The surface this antibody Fv covers on its target, an ArsR/SmtB family metalloregulator transcription factor from Chloroflexota, centres on a loop running into a helix, where lysines sit among nonpolar side chains. It extends to a neighbouring helix, a patch of tyrosines and the C-terminal tail.

Target sequence: MESEQYEECLMLLKAVADESRLRMVGLMSERAYTVSEMANVFNLTEPTVSHHVSKLHAAGLLRLRMEGNQRFYSINEKRLATLKAYVNGIEKLPTRAEKAKLDTAWIEALEWSEADKKVLRDYTANGKLTQLPVKTAKFLVVLKWLLTKFEPGTHYTEKQVNAILGSAHEDFATLRRSMVDYGYMRRERGGGDYWLTPEDEKSS

Starting Fv: VH: QVQLVQSGAEVKKPGASVKVSCKASGYGSTDLLIHWVRQAPGQRLEWMGWIELGSVGIKYSQKFQGRVTITRDTSASTAYMELSSLRSEDTAVYYCAGLNLKSEDVYTIVYWGQGTLVTVSS VL: DIQMTQSPSTLSASVGDRVTITCRASQSIRDNLAWYQQKPGKAPKLLIYDATNLHSGVPSRFSGSGSGTEFTLTISSLQPDDFATYYCQQDYSLSITFGQGTKVEIK

Modelled complex:
């Protein structure tokens, strides 16, 4: 809850944190405008205005209305009110220290070594991987953490494996291949069936 | 302090197999990743594969895949390397070499076995 | 595989000389390089890890430098105990590779 509020507030603030975009918010609050009209008002190129409109629209701050071949943009008043509410209570948003503490509590609760916990602290944020470790020995720690998201004895399709790994990092294919390559997961020939390598087997 | 102790020297004929053992002892020995590396006379060190003593992780060098089998016995804290279809070119000193995956600052091989000479001759 | 190339292959030097050995990687390995000393009939001994860090118990006359693809081991004043073969080794990948070695011989 507090992490969602902080992230949403930051995203909205970043979207309006530009001289041109602030002025465009003011203009589009009065009526709807096309990119061409705003380019004339601000003496900017259409590609430049389109870029700024894109940023505001991606944050949900604009409504788009089509009239024939023309695109008219106006302010999403509901979304702007959300931003105003966040700014009104900005001193009550979670501190970065409090956010960081909550973000790592799951790591500290693990019955893992301090060395392994340090790798997880360095390479995760918000329960996701921020980057893949370049040094392979650290990468093995990350892979072992990701293995905890699978049930021993359960079989998964490649799509299911990709979905589980994709929740942690966009390059799920590298993660999936590495788990198989290093013997942490097994796969049937043809690649349609995956399962955790049983821990009670001796490697012979 | 971790120690790696390997099995003794072997003399083999071409086409035979050899299995070299590497027993780990000391505090932290169950946290080791064990590399197998060989060194032919006058040649560089050549990586053959690695295995974790405390987990299922394993990887073979592509050059040796199909001829090498690396195994472990977790209860004995021992890694094994078996090389089959021996040729005279396989005459070398075979080392096990370990790093501690739980070490905070050193992910480098620190511990070396004494080496096992394998001689392949007719 | 990441290829490691050392130079020179053999080096003749006298006690007290400054000795420099170079190692090149076929791709960037950042600082993931180790240096080993090996004497005849013995296993390699770790000298330097992560390109520049002196391993415990190694004399301060040994130093490592470099990053990316180019690395150097330096012995500031060669001692009688330093006549040996030296290897670089990348540990960027657990599919580790070694340089071909540099033999440091008495002149």
């Amino acid at each position: 809850m507090e992490s969602e509020q902080y992230e949403e507030c930051l995203m909205l603030l970043k979207a309006v944190a530009d001289e041109s975009r602030l002025r465009m918010v003011g203009l589009m609050s009065e009526r709807a405008y096309t990119v061409s009209e705003m380019a004339n008002v601000f003496n900017l190129t259409e590609p430049t205005v389109s870029h700024h409109v894109s940023k505001l629209h991606a944050a949900g701050l604009l409504r788009l209305r089509m009239e024939g071949n023309q695109r008219f943009y106006s302010i999403n008043e509901k979304r702007l009110a959300t931003l105003k509410a966040y700014v009104n209570g900005i001193e009550k948003l979670p501190t970065r220290a409090e956010k960081a503490k909550l973000d790592t509590a799951w790591i500290e609760a693990l019955e893992w070594s301090e060395a392994d916990k340090k790798v997880l602290r360095d390479y995760t944020a918000n329960g996701k991987l921020t980057q893949l470790p370049v040094k392979t020995a650290k990468f093995l720690v990350v892979l072992k953490w990701l293995l905890t998201k699978f049930e021993p004895g359960t079989h998964y399709t490649e799509k299911q494996v990709n979905a589980i790994l994709g929740s942690a990092h966009e390059d799920f294919a590298t993660l999936r291949r590495s788990m198989v390559d290093y013997g942490y997961m097994r796969r049937e020939r043809g690649g349609g069936d995956y399962w955790l390598t049983p821990e009670d087997e001796k490697s012979s | 302090q971790v120690q790696l102790v390997q099995s003794g020297a072997e003399v083999k004929k071409p086409g035979a197999s050899v299995k070299v053992s590497c027993k780990a002892s000391g505090y932290g020995s169950t946290d080791l990743l064990i590399h197998w590396v060989r060194q032919a006379p006058g040649q560089r060190l050549e990586w053959m594969g690695w295995i974790e003593l405390g987990s299922v992780g394993i990887k073979y060098s592509q050059k040796f895949q199909g001829r090498v089998t690396i195994t472990r016995d977790t209860s004995a804290s021992t890694a094994y390397m078996e090389l089959s279809s021996l040729r005279s070119e396989d005459t070398a000193v075979y080392y096990c070499a370990g790093l501690n995956l739980k070490s905070e600052d050193v992910y480098t091989i620190v511990y070396w076995g004494q080496g096992t000479l394998v001689t392949v001759s007719s | 595989d990441i290829q490691m190339t050392q130079s020179p292959s053999t080096l003749s030097a006298s006690v007290g000389d400054r000795v420099t050995i170079t190692c090149r990687a076929s791709q960037s390995i950042r600082d993931n390089l180790a240096w080993y000393q090996q004497k005849p009939g013995k296993a390699p001994k770790l000298l330097i890890y992560d390109a520049t860090n002196l391993h415990s118990g190694v004399p301060s006359r040994f130093s490592g430098s470099g990053s990316g693809t180019e690395f150097t081991l330096t012995i500031s004043s060669l001692q009688p105990d330093d006549f040996a073969t030296y290897y670089c080794q990348q540990d960027y990948s657990l599919s580790i590779t070694f340089g071909q070695g540099t033999k440091v011989e008495i002149k």

HC and LC mark residues of the binder's heavy and light chains, numbered sequentially along each chain. All structures and binding effects here come from computation rather than experiment. Each mutant is built on, and compared with, the best design so far, called the baseline.

In the starting model, LC N32, D50 and D91 gather around target K135, while HC Y107 and LC L94 lie against the start of the adjoining helix. CDR-H2 covers target Y182 and Y184, and the HC framework meets the tail.

Is binding to the target enhanced by HC S55D? No, it is predicted to be diminished. In CDR-H2, the serine only grazes target K144 and Y184, and the aspartate forms a salt bridge with K144. Elsewhere, however, HC D73 loses its salt bridge to target K202 and LC L94 comes away from target A137. Those losses may outweigh the new charge pair, so judge a substitution across the whole interface. The starting design remains the baseline.

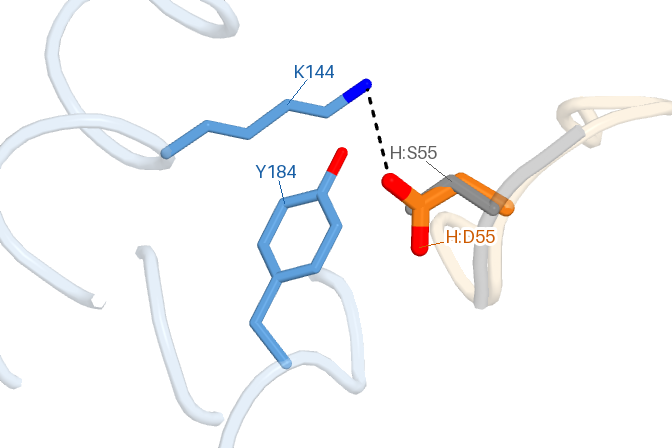
HC S55D beside target K144 and Y184, with the old side chain in gray, the new one in orange and target residues in blue. Only one of the repeated predictions is pictured each time, with dashes for its possible hydrogen bonds; the discussion ignores those that don't recur across predictions.

Where does the LC N32R mutant land relative to the baseline? Far below it in predicted binding. This CDR-L1 asparagine rests against target K135 and hydrogen bonds to it. With arginine, the complex cannot be modelled reliably, so there are no new contacts to read. A plausible reason is that a long, positive side chain crowds and repels the lysine. The asparagine stays.

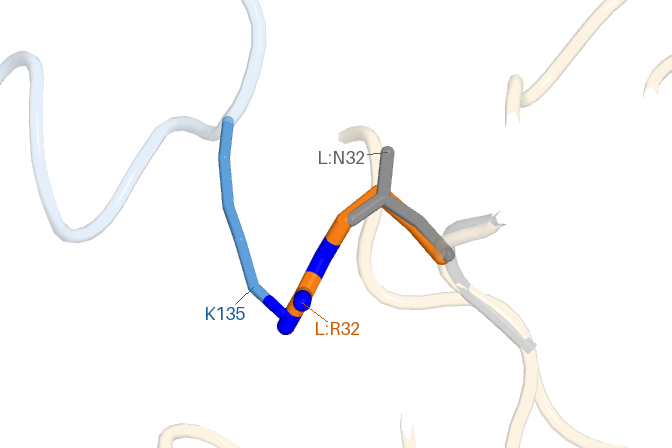
LC N32R overlaid on the baseline pose, with target K135.

Is the HC Y107L mutant worse at binding the target than the baseline? Yes, it is predicted to be much worse. The CDR-H3 tyrosine lies against target K135, A137 and K138, whereas the leucine mutant finds no dependable placement. Leucine is hydrophobic, but it lacks the tyrosine's reach, flat ring and hydroxyl, any of which could matter beside these lysines. The substitution is dropped.

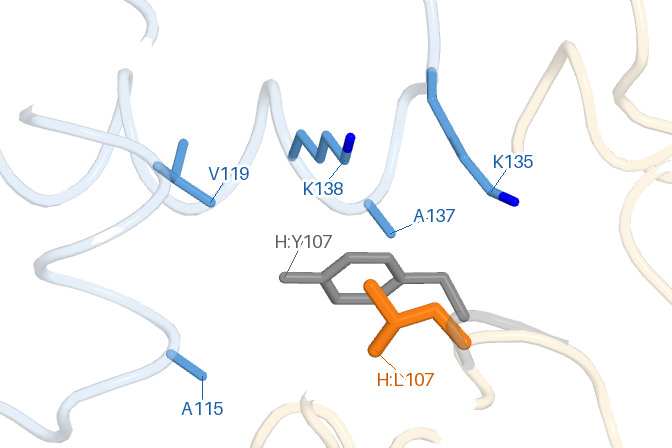
HC Y107L overlaid on the baseline pose, with target A115, V119, K135, A137 and K138.

Can I order HC E52S without worrying about losing binding? No, binding is expected to drop sharply. The CDR-H2 glutamate makes a salt bridge with target K144 and a hydrogen bond to target Y184. Serine is uncharged and probably too short to reach either partner, although the mutant's modelled complex is too uncertain to confirm this. The glutamate is kept.

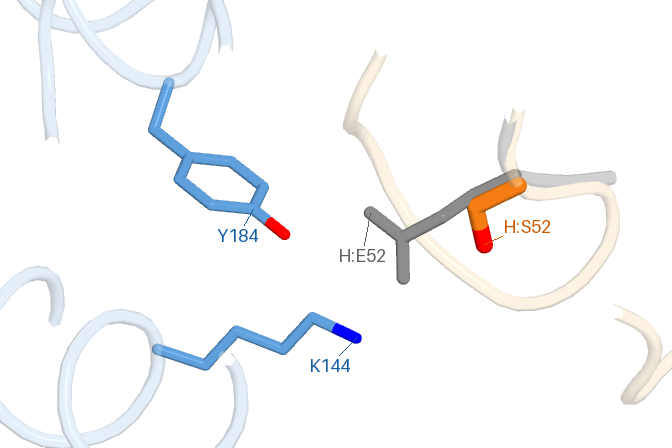
HC E52S overlaid on the baseline pose, with target K144 and Y184.

Would the binder bind better or worse after LC L94R? Better, the prediction says. In CDR-L3, the leucine touches target T136, A137 and L140, while the arginine lies against target F139. Other contacts shift too: HC W50 now meets target T136, HC E52 meets target L140, and HC L101 meets target A137. In exchange, the salt bridge from HC D73 to target K202 goes, as do the contact of HC Y107 with target K135 and the backbone hydrogen bond between LC Y92 and target T136.

Arginine can pack against an aromatic ring, and the gain may come from that, from the closer fit of the HC against the helix, or both. LC L94R joins the baseline.

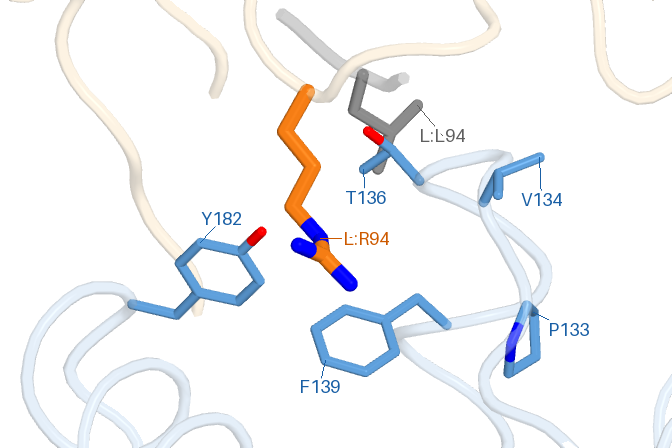
LC L94R with target P133, V134, T136, F139 and Y182, the previous binder overlaid on the new pose.

Does LC D91N enhance binding to the target? No, predicted binding is greatly diminished. This CDR-L3 aspartate forms a salt bridge with target K135. Asparagine has nearly the same shape but no charge, and with it no trustworthy complex emerges. That suggests the negative charge near the lysine is what counts. The baseline is unchanged.

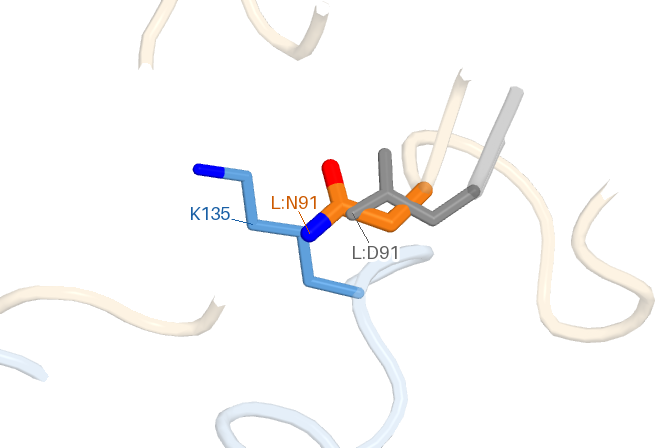
LC D91N beside target K135.

Where does LC Y92L land relative to the baseline? Below it, as computed. Both the tyrosine and the leucine at this CDR-L3 position rest on target V134, so the contacts do not explain the difference. The broad ring may simply cover the valine better. The tyrosine stays.

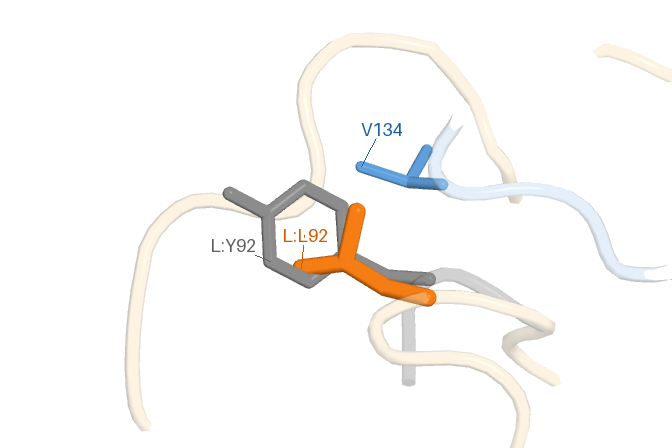
LC Y92L beside target V134.

Is the HC G57D mutant a worse binder than the baseline? Yes, it is modelled as far worse. The CDR-H2 glycine just brushes target Y182 and Y184, and the aspartate mutant cannot be placed on the target with confidence. Next door, HC I58 makes a backbone hydrogen bond with target Y182. A charged side chain may not fit so close an approach, or the loop may need glycine's flexibility. The substitution is set aside.

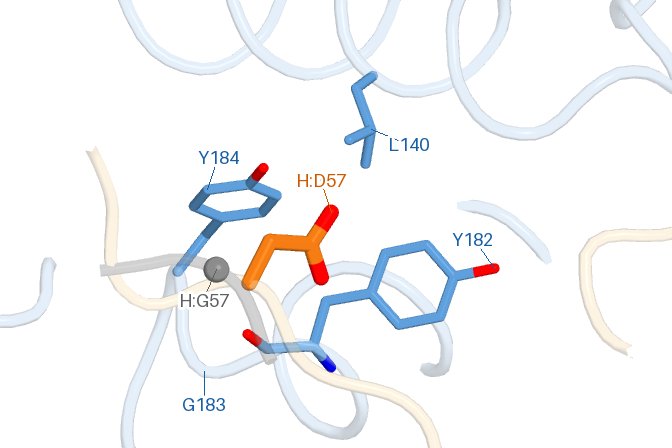
HC G57D overlaid on the baseline pose, with target L140, Y182, G183 and Y184.

Can I order HC L99R and expect to keep binding? No, a large loss is predicted. This CDR-H3 leucine makes only glancing contact with target A137, yet arginine leaves the binding arrangement unresolved. It probably brings bulk and charge to a spot with room for neither, so a light contact need not mean free space. The leucine is retained.

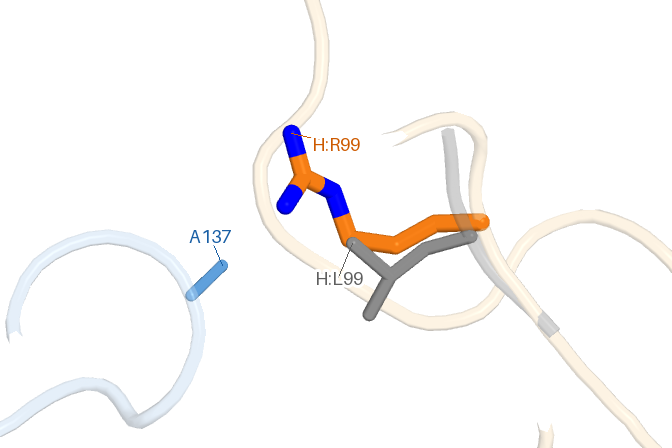
HC L99R overlaid on the baseline pose, with target A137.

Would binding be better or worse after LC D91E? Better, by prediction. The CDR-L3 aspartate's salt bridge to target K135 gives way to a glutamate that lies along that lysine and hydrogen bonds to both the backbone and side chain of target T136. LC R94 gains packing and a backbone hydrogen bond with target V134, and HC Y107 reaches target V119, while LC N32 loses its hydrogen bond to target K135.

The extra methylene seems to let the acid reach the start of the helix, where exposed backbone amides generally welcome a negative charge. The baseline now carries LC L94R and LC D91E.

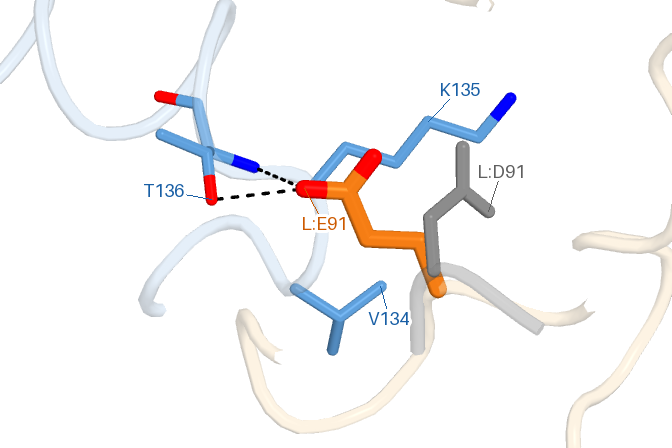
LC D91E beside target V134, K135 and T136.

Is binding enhanced in the HC E104P mutant? Yes, it is predicted to be enhanced. In the current baseline this CDR-H3 glutamate hardly reaches target A115, whereas proline sits against it. The backbone of HC R72 gains a hydrogen bond to target S204, and LC N32 recovers its bond to target K135, although HC K102 gives up a salt bridge with target D116. Proline's compact, nonpolar ring suits an alanine neighbour and may also steady the loop. HC E104P is carried forward with the LC substitutions.

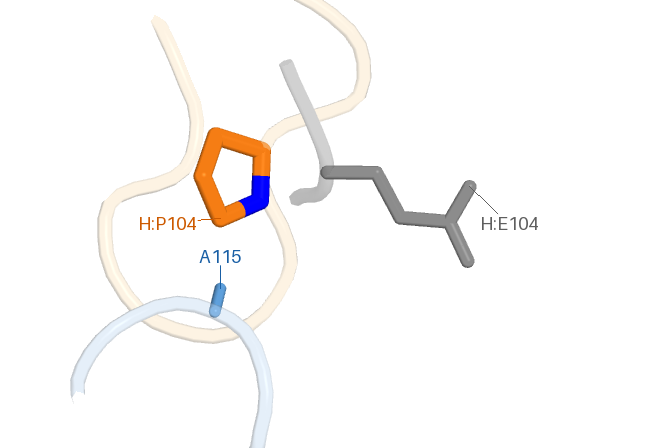
HC E104P with target A115, the previous binder overlaid on the new pose.

Where does LC E91N stand against the baseline? Far below it in predicted binding. The glutamate lies against target K135 and hydrogen bonds to target T136, and asparagine again yields no reliable complex. It is both shorter and neutral, but since the equally short aspartate supports a modelled complex earlier, the missing charge is the likelier cause. The glutamate stays.

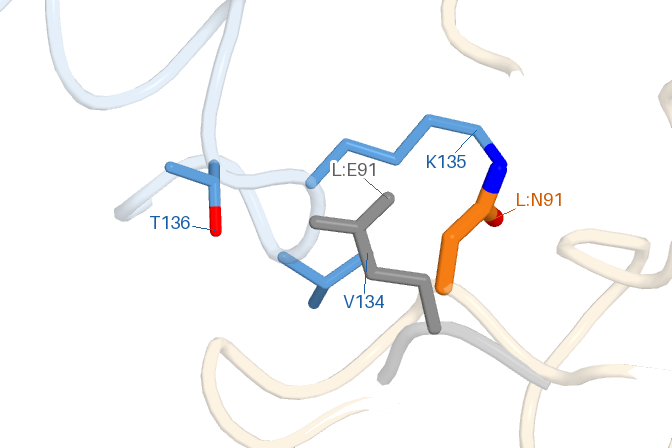
LC E91N overlaid on the baseline pose, with target V134, K135 and T136.

Is HC E52F worse at binding the target than the baseline? Yes, it is computed to be much worse. At this stage the CDR-H2 glutamate contacts target L140 and hydrogen bonds to target Y184. Phenylalanine could in principle suit both neighbours, but the mutant has no convincing position on the target. Since small serine and bulky phenylalanine both fare badly, the glutamate's polar end and reach appear to matter. The baseline holds.

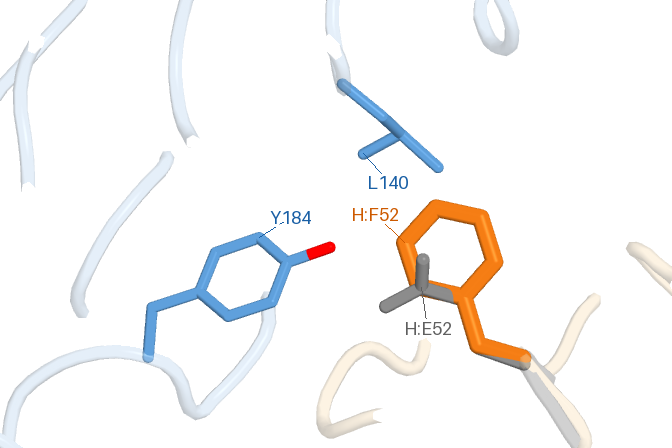
HC E52F overlaid on the baseline pose, with target L140 and Y184.

Can I order HC Y107F without putting binding at risk? No, binding is predicted to fall steeply. The CDR-H3 ring still meets target A137 and K138, but without its hydroxyl it no longer touches target V119. HC L33 parts from target T136, HC V56 parts from target K202, and HC R72 loses its hydrogen bond to target S204. HC K102 regains its salt bridge with target D116 but also comes near the like charge of target K144. Together with the leucine result, this suggests that the full tyrosine, hydroxyl included, helps seat the HC. The tyrosine is kept.

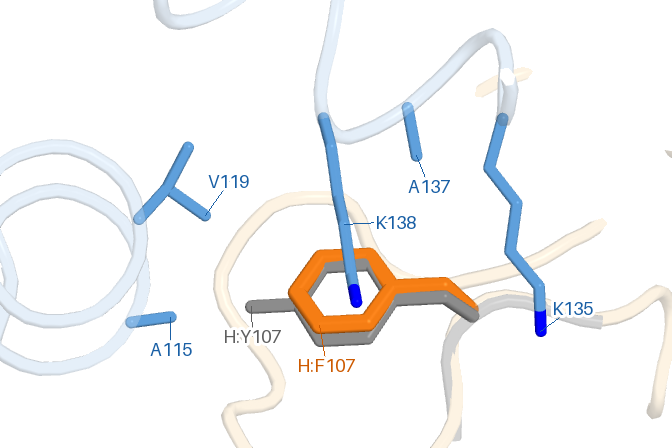
HC Y107F beside target A115, V119, K135, A137 and K138.

The best design overall combines LC L94R, LC D91E and HC E104P. Its predicted binding is far better than that of the starting Fv, and its interface is modelled with confidence.

Final Fv: VH: QVQLVQSGAEVKKPGASVKVSCKASGYGSTDLLIHWVRQAPGQRLEWMGWIELGSVGIKYSQKFQGRVTITRDTSASTAYMELSSLRSEDTAVYYCAGLNLKSPDVYTIVYWGQGTLVTVSS VL: DIQMTQSPSTLSASVGDRVTITCRASQSIRDNLAWYQQKPGKAPKLLIYDATNLHSGVPSRFSGSGSGTEFTLTISSLQPDDFATYYCQQEYSRSITFGQGTKVEIK

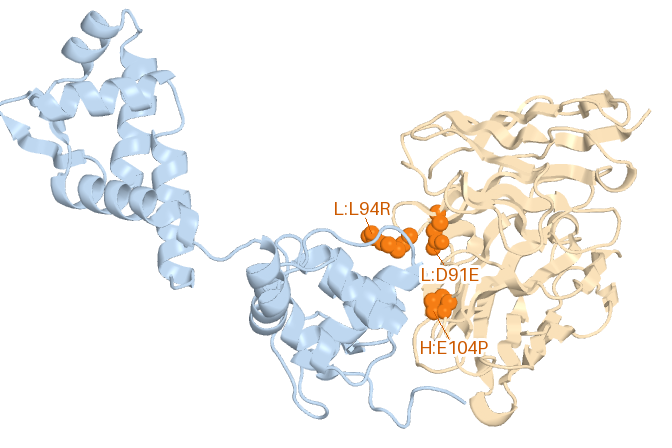
The whole final complex, with the target in pale blue, the binder in pale orange, and the side chains from LC L94R, LC D91E and HC E104P as orange spheres.

The predictions favor a binder that grips the target from P133 to L140. Around target K135 and T136, they call for an acid at LC 91, preferably glutamate, alongside the hydrogen bond from LC N32 and the salt bridge from LC D50. Arginine is preferred to leucine at LC 94, where in the final model it bonds to the backbone of target P133 and V134 and lies against V134, T136 and F139. Tyrosine is favored at LC 92, over target V134, and at HC 107, across target V119, A137 and K138. Proline at HC 104 suits target A115. At the target's tyrosine patch, glutamate is favored at HC 52 and glycine at HC 57, while HC W50, I58 and K59 hold target Y182.

The predictions argue against arginine at LC 32 or HC 99, a neutral amide at LC 91, aspartate at HC 55 or HC 57, and trimming the tyrosine at LC 92 or HC 107. They also give little reason to chase salt bridges for their own sake: each improvement gives one up while gaining packing, and in some cases hydrogen bonds as well.